Interviewer: The target is the bacterial bifunctional deaminase-reductase C-terminal domain-containing protein from Bacteria candidate phyla.

Target sequence: MKTRIVMVMSADGVIAKSSNHNPTEWTSKEDQELYKKITKEAGVMIFGQSTYDAIGMPLPGRLNIVLTRENRQDIPGTLEHKQGDLKLILEDLAKRGFKLVIIGGGTIVNSRFLEAGLVDELQLTIEPKLFGAGLRLFDQIDVNIDLELIEVVKLNDNTLNLIYKIKKTSNL

Starting nanobody, numbered sequentially along its chain: EVQLVESGGGLVQAGESLRLSCAASGSDSSISFAGWYRQPPGKQREGVAAIFSSDWILYAESVKGRFAISKANAKNTVYLQMNSLRPEDTAVYYCKVMTRRGEYWGQGTQVTVSS

In silico complex, binder last:
């Protein structure tokens, strides 16, 4: 089973100008269609609570896992609320037969999975925008990780989608 | 500032229809996302339907096939057509709208479905 962070960002690496900045406001249609396709094919996604709560509804056709400490109602086969050890959550998903798990952000969730060494791939859409300030792909982590480029696709005349493999580093 | 005007609630019998409206007005009121949420008596607020600026539409499983969300961009208005209403659809319905300025909530409109 592989884990992949799938995120859209500006050319200067901003995923949102604020916690209220809806990605569909500034992202391309081609990115939105790719996101729907990838996440549906994977069959399972993991979000942070704030990212999920911005829409407040599960994405159809896939299992939605929300990382939260709150006691919330699950919807069998559609929406699950989890907390605790990220590795145990991924081990459970592997036992359930999932082959690819999408990490859908936000910044804090992306950072937790990366710091735990639990990310295999990084898929980034680069939109033709500069925001200067805002939320980043990761929050205040101190890493130096090499990537191997697997694929580059032009989604439209001005938008790129990149897939990187995260190289396994020595255990330093 | 964005202002939301909700309308269309009321008391109806099971099997009947209602249409909720949510009109956004004010400067910079272009809608990037809109959704309808409901709070049944004694329960937590839940999502009902949402529409994105890309015309991607989401429905809660409990309303799929009975409710339809739509928008009129020229009027900055979002609609919820509610058909085949059931007593369990009784709730206060809230419109949520997102614009470049942020997130806005309506005051809520009561929908009551009697058996």

Designer: All structures and binding outcomes here are computed predictions, not measurements.

Interviewer: What's the binding outcome of F52L, in the binder's CDR2?

Designer: A predicted improvement. F52 rests against the target's T24 and I55. Leucine keeps the I55 contact, while its backbone hydrogen-bonds to T24. A smaller hydrophobic side chain may let the loop settle more closely. This variant becomes the template for further mutations.

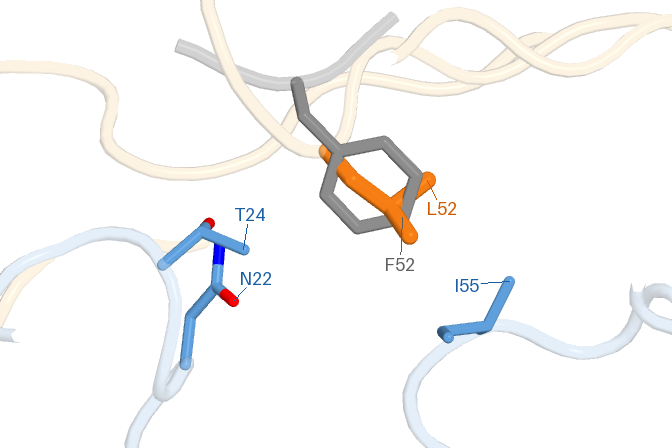
F52L beside target N22, T24 and I55, with the old side chain gray, the new one orange and target residues blue. In every panel, a dashed line is a polar contact in that particular model; a bond that most other predictions lack is treated as absent in the text.

Interviewer: Does F33I in CDR1, with R100P in CDR3, make a weaker binder?

Designer: Yes, a far weaker one in the prediction. In the template, F33 lies against target I55, and R100 only grazes target E25. The variant has no reliable bound structure, so contacts can't tell us which mutation is responsible. Neither is kept.

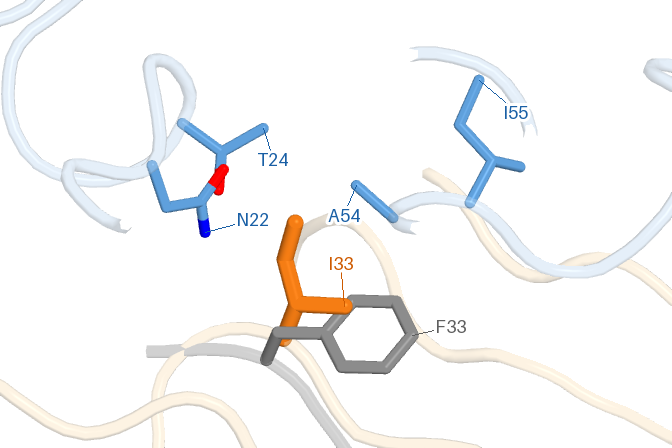
F33I with target N22, T24, A54 and I55.

Interviewer: True or false: a variant with L52W and Y59F, both in CDR2, binds about as well as the template.

Designer: False; predicted binding is far worse, with no dependable placement. Binder Y59 scarcely reaches target M57, whereas L52 sits directly against target I55. Tryptophan may be too bulky there, though the pair doesn't isolate it. The template stays.

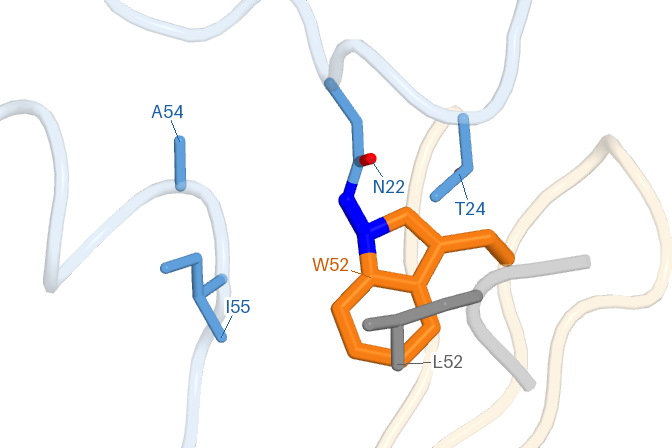
L52W with target N22, T24, A54 and I55.

Interviewer: Predict the direction in which M98N, in CDR3, shifts affinity.

Designer: Downward; affinity likely drops sharply, and the template stands. M98 leans on N20 in a target loop, and with asparagine the binder finds no convincing position. In this template, the shorter, polar side chain may be unable to replace that packing.

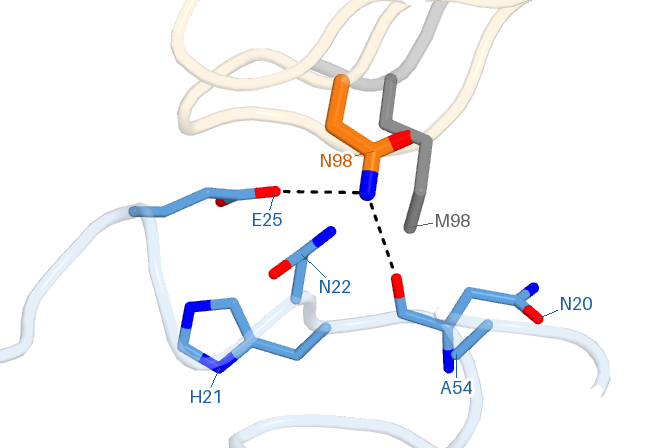
M98N with target N20, H21, N22, E25 and A54.

Interviewer: If a variant with S53Y and L58V in CDR2 were built, would it beat the template?

Designer: Probably not; it's predicted to fall short. Y53 keeps serine's contact with target T24 and adds Q32, while V58 keeps target P60 and adds M57. Despite further gains, binder F33, K96 and M98 lose their holds on target I55, D53 and N20. The binder may shift at those residues' expense. Both mutations are dropped.

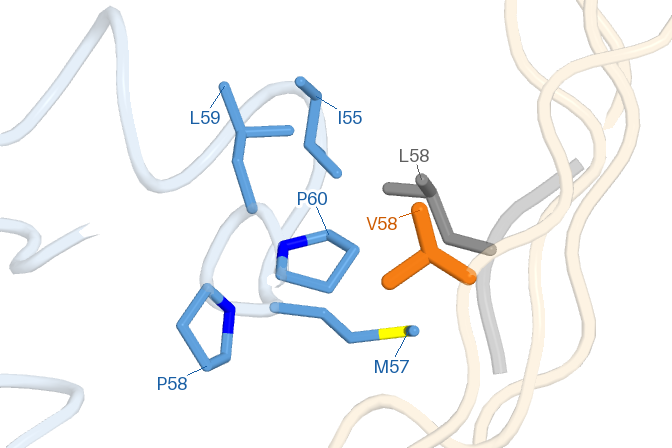
L58V with target I55, M57, P58, L59 and P60.

Interviewer: Is binding impaired by F33I alone?

Designer: Yes, the prediction is severe impairment, with no trustworthy bound arrangement. This template seems to depend on the aromatic ring reaching target I55, so it keeps F33. The mutation could also explain the earlier drop without any help from R100P.

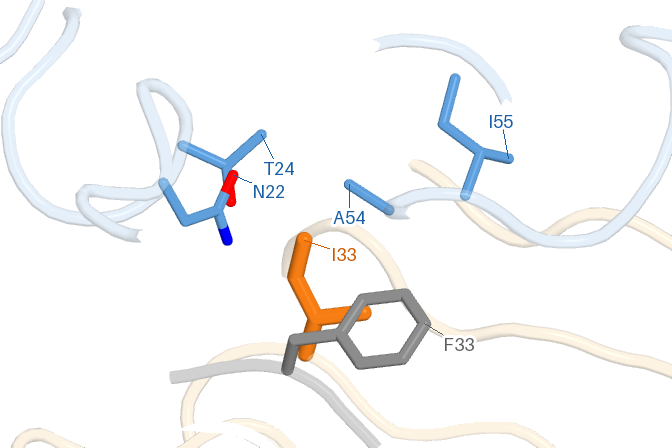
F33I with target N22, T24, A54 and I55.

Interviewer: What's the outcome of S32Y in CDR1, with L52A and W56F in CDR2?

Designer: A large predicted reduction. In the template, S32 meets target N22 and E25, L52 meets target T24 and I55, and W56 lies against target Y35, K36 and L59. The variant can't be placed reliably. Crowding at 32 or lost packing at 52 and 56 could be responsible. None carries forward.

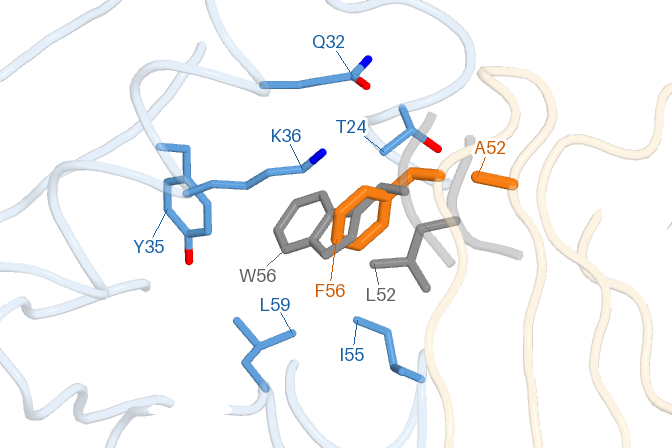
W56F and L52A laid onto the template's pose, with target T24, Q32, Y35, K36, I55 and L59.

Interviewer: I wonder whether F33I, with S54P in CDR2 and E103I in CDR3, makes a weaker binder.

Designer: Not weaker; predicted to be stronger, in fact. Position 33 trades target I55 for N22 and A54. E103 only skims target N20, whereas I103 settles against target D53. S54 hardly reaches target K29, and P54 has no lasting contact. Binder Y37 also moves its hydrogen bond from the target's I55 backbone to G56's.

Removing a negative charge near D53, or stiffening CDR2 with proline, may favor a seating that suits I33, which does so poorly alone. All three enter the template.

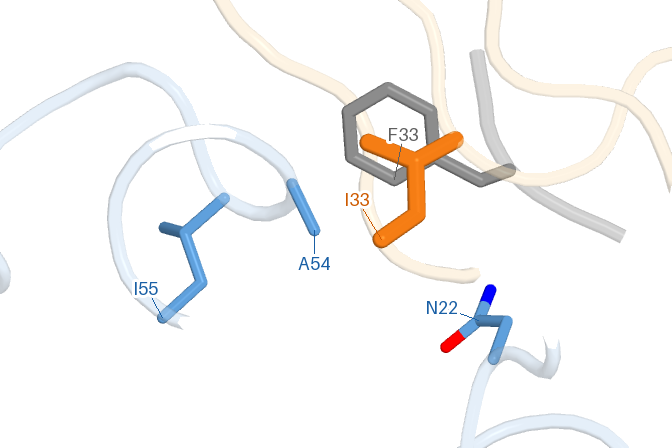
F33I with target N22, A54 and I55.

Interviewer: True or false: the variant with S32G, M98N and R101E binds about as well as this template.

Designer: True, about equally in the prediction. G32 loses serine's hydrogen bonds to target N22 and E25. N98 exchanges methionine's packing on target N20, N22 and A54 for a hydrogen bond to A54's backbone. CDR3 position 101 only brushes target N20 either way, and binder R100 gains a salt bridge to target E25. Gains and losses seem to cancel, and the template stays.

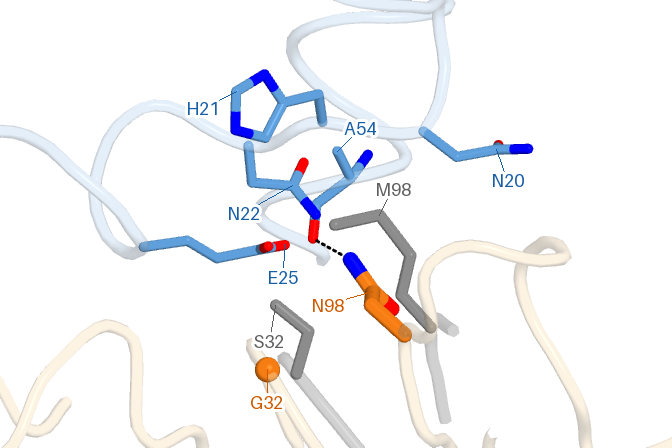
M98N and S32G with target N20, H21, N22, E25 and A54.

Interviewer: Which way does Y59I shift affinity?

Designer: Neither way; predicted affinity is about unchanged. Both side chains make only glancing contact with target M57, which suggests that the ring contributes little. The template keeps Y59.

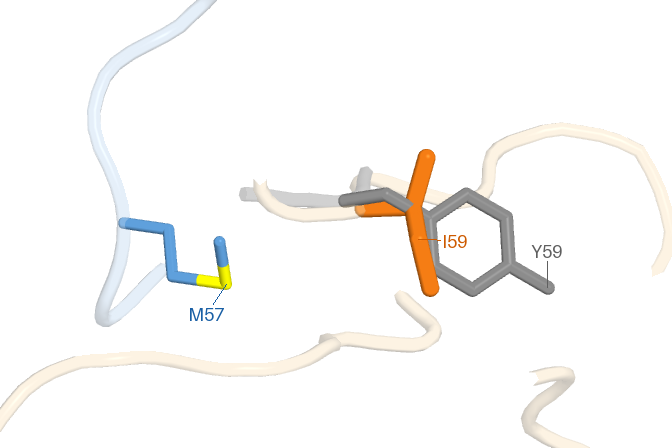
Y59I with target M57.

Interviewer: Would a variant with A50V in CDR2, plus M98N, beat the template?

Designer: Most likely, yes, going by the prediction. Valine, like alanine, sits against target M57, and may fill the space better. N98 again swaps methionine's packing for a hydrogen bond to the target's A54 backbone. Among other shifts, binder S53 gains a hydrogen bond to target Q32, and W56 regains target L59.

Neither mutation is isolated here, and N98's earlier results suggest that its value depends on its neighbors. Both join the template.

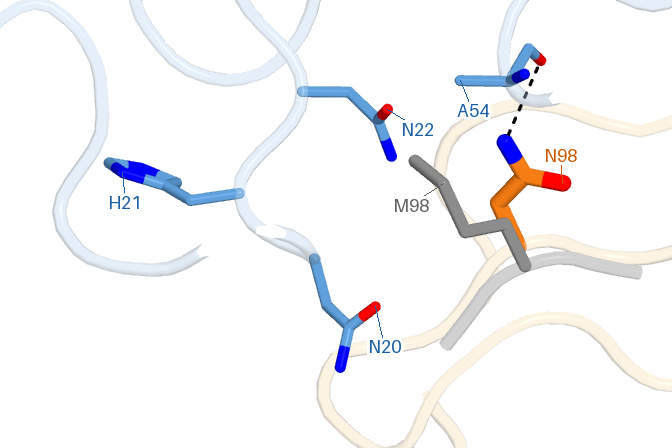
M98N with target N20, H21, N22 and A54.

Interviewer: Is binding impaired by D55S, W56F and I103L together?

Designer: Yes, predicted binding is impaired. In CDR2, S55 keeps a backbone hydrogen bond to target K36 but loses aspartate's salt bridge to K29. F56 retains target Y35, K36 and L59 but lacks tryptophan's reach to T24 and Q32. L103 nearly loses isoleucine's contact with target D53. Any of these could matter, and none is kept.

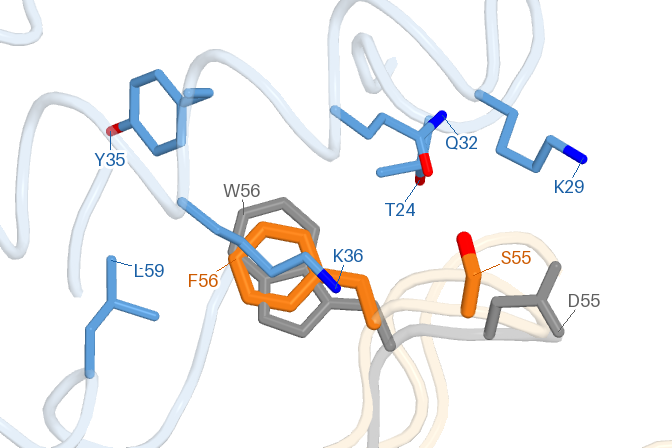
W56F and D55S with target T24, K29, Q32, Y35, K36 and L59.

Interviewer: What's the outcome of W56E with I103L?

Designer: A large reduction in predicted binding. Tryptophan's broad contact shrinks to glutamate's faint touch on target K36, and L103 only skims target N20 and D53. A negative charge near lysine apparently can't replace a large ring, although I103L may share the blame. The template is unchanged.

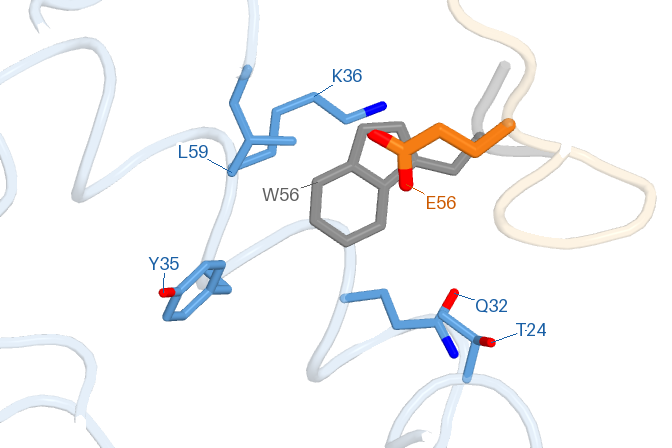
W56E with target T24, Q32, Y35, K36 and L59.

Interviewer: Do W56Q, N98K and G102L make a weaker binder?

Designer: Yes, much weaker as modelled. Q56 hydrogen-bonds to target Q32 but gives up tryptophan's packing. K98 bonds to the target backbone at N20 instead of A54, and CDR3 position 102 remains marginal beside target N20. Binder S53 also lets go of target T24 and Q32. New hydrogen bonds seem not to repay those losses, so the template stays.

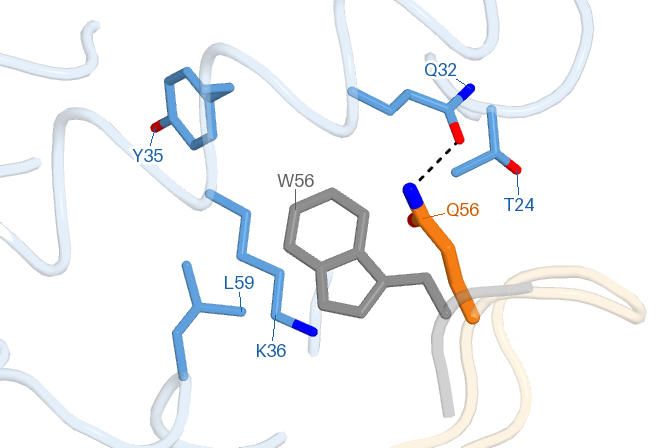
W56Q with target T24, Q32, Y35, K36 and L59.

Interviewer: True or false: S32F, L52A and S53T together leave binding about equal.

Designer: False; computed binding is far worse, and no credible complex emerges. In the template, these positions engage target N22, T24, E25, Q32 and I55. As with the earlier variant combining an aromatic 32 and A52, crowding or lost packing is plausible but unproven. All three are discarded.

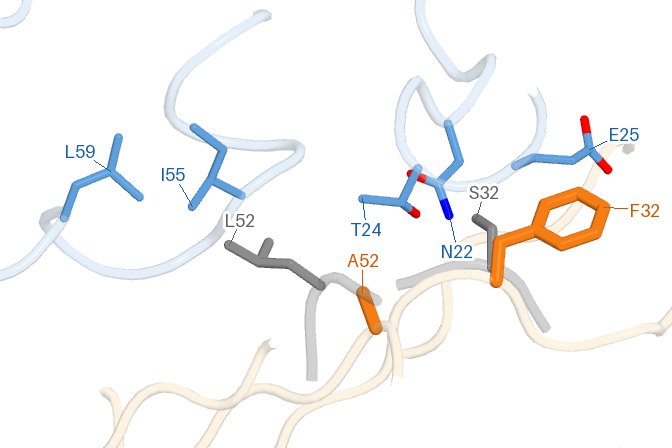
S32F and L52A with target N22, T24, E25, I55 and L59.

Interviewer: Predict how I33S, W56L and K96M shift affinity.

Designer: Steeply downward, by the prediction, with no clear bound position. The template's I33 rests on target N22, W56 covers the patch around target Y35, and K96 in CDR3 hydrogen-bonds to the target's D53 backbone. Two side chains shrink and the third loses its donor, so each could contribute. The template holds.

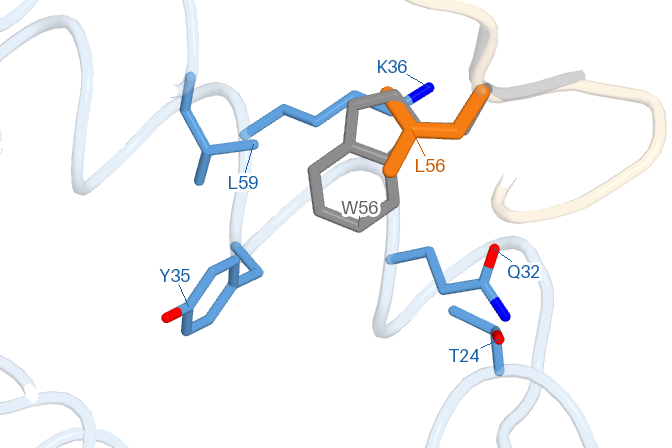
W56L laid onto the template's pose, with target T24, Q32, Y35, K36 and L59.

Interviewer: Assuming the N98H variant were built, would it beat the template?

Designer: Probably not; it's expected to fall short. Histidine keeps the hydrogen bond to the target's A54 backbone and adds packing there, while binder S32 gains a hydrogen bond to target E25. The contacts don't explain the decline. N98 stays.

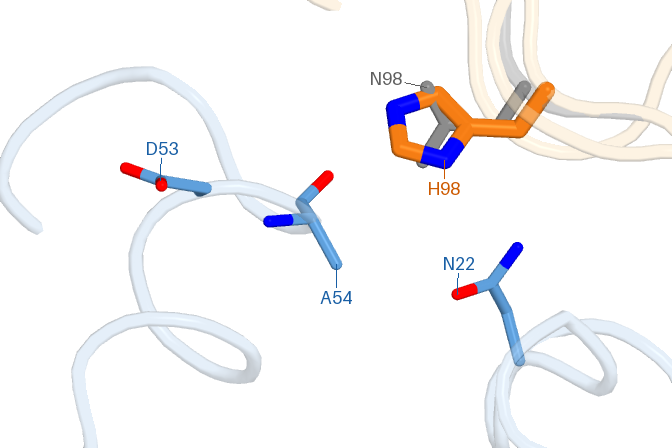
N98H with target N22, D53 and A54.

Interviewer: Which design is best overall?

Designer: The template carrying F33I, A50V, F52L, S54P, M98N and E103I. It is predicted to bind far better than the starting nanobody, and its interface is modelled with confidence.

Final sequence: EVQLVESGGGLVQAGESLRLSCAASGSDSSISIAGWYRQPPGKQREGVAVILSPDWILYAESVKGRFAISKANAKNTVYLQMNSLRPEDTAVYYCKVNTRRGIYWGQGTQVTVSS

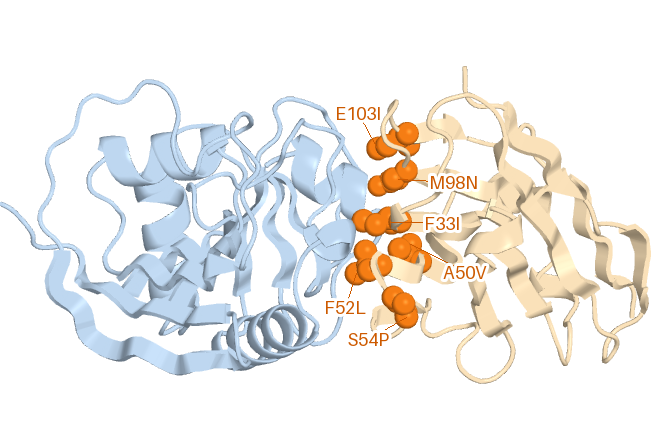
The final complex, with the target pale blue, the binder pale orange and side chains that differ from the start as orange spheres.

Interviewer: What does this target want from a binder?

Designer: The predictions favor a CDR2 with well-fitted hydrophobic side chains: leucine at 52 against target I55, valine at 50 and leucine at 58 along the target's M57 to P60 loop, and tryptophan at 56 spanning target T24, Q32, Y35, K36 and L59.

Around these, they favor small polar S32 and S53 for target N22 and Q32, and acidic D55 for target K29. Binder Y37, K96 and N98 hydrogen-bond to the target backbone at G56, D53 and A54, while isoleucines at 33 and 103 meet target N22 and D53.

They disfavor every variant that replaces W56, puts an aromatic at 32, or has alanine or tryptophan at 52, though those mutations always come with others. Context matters too: F33I and M98N each sharply lower predicted binding alone in an early template, yet both belong to the best combination.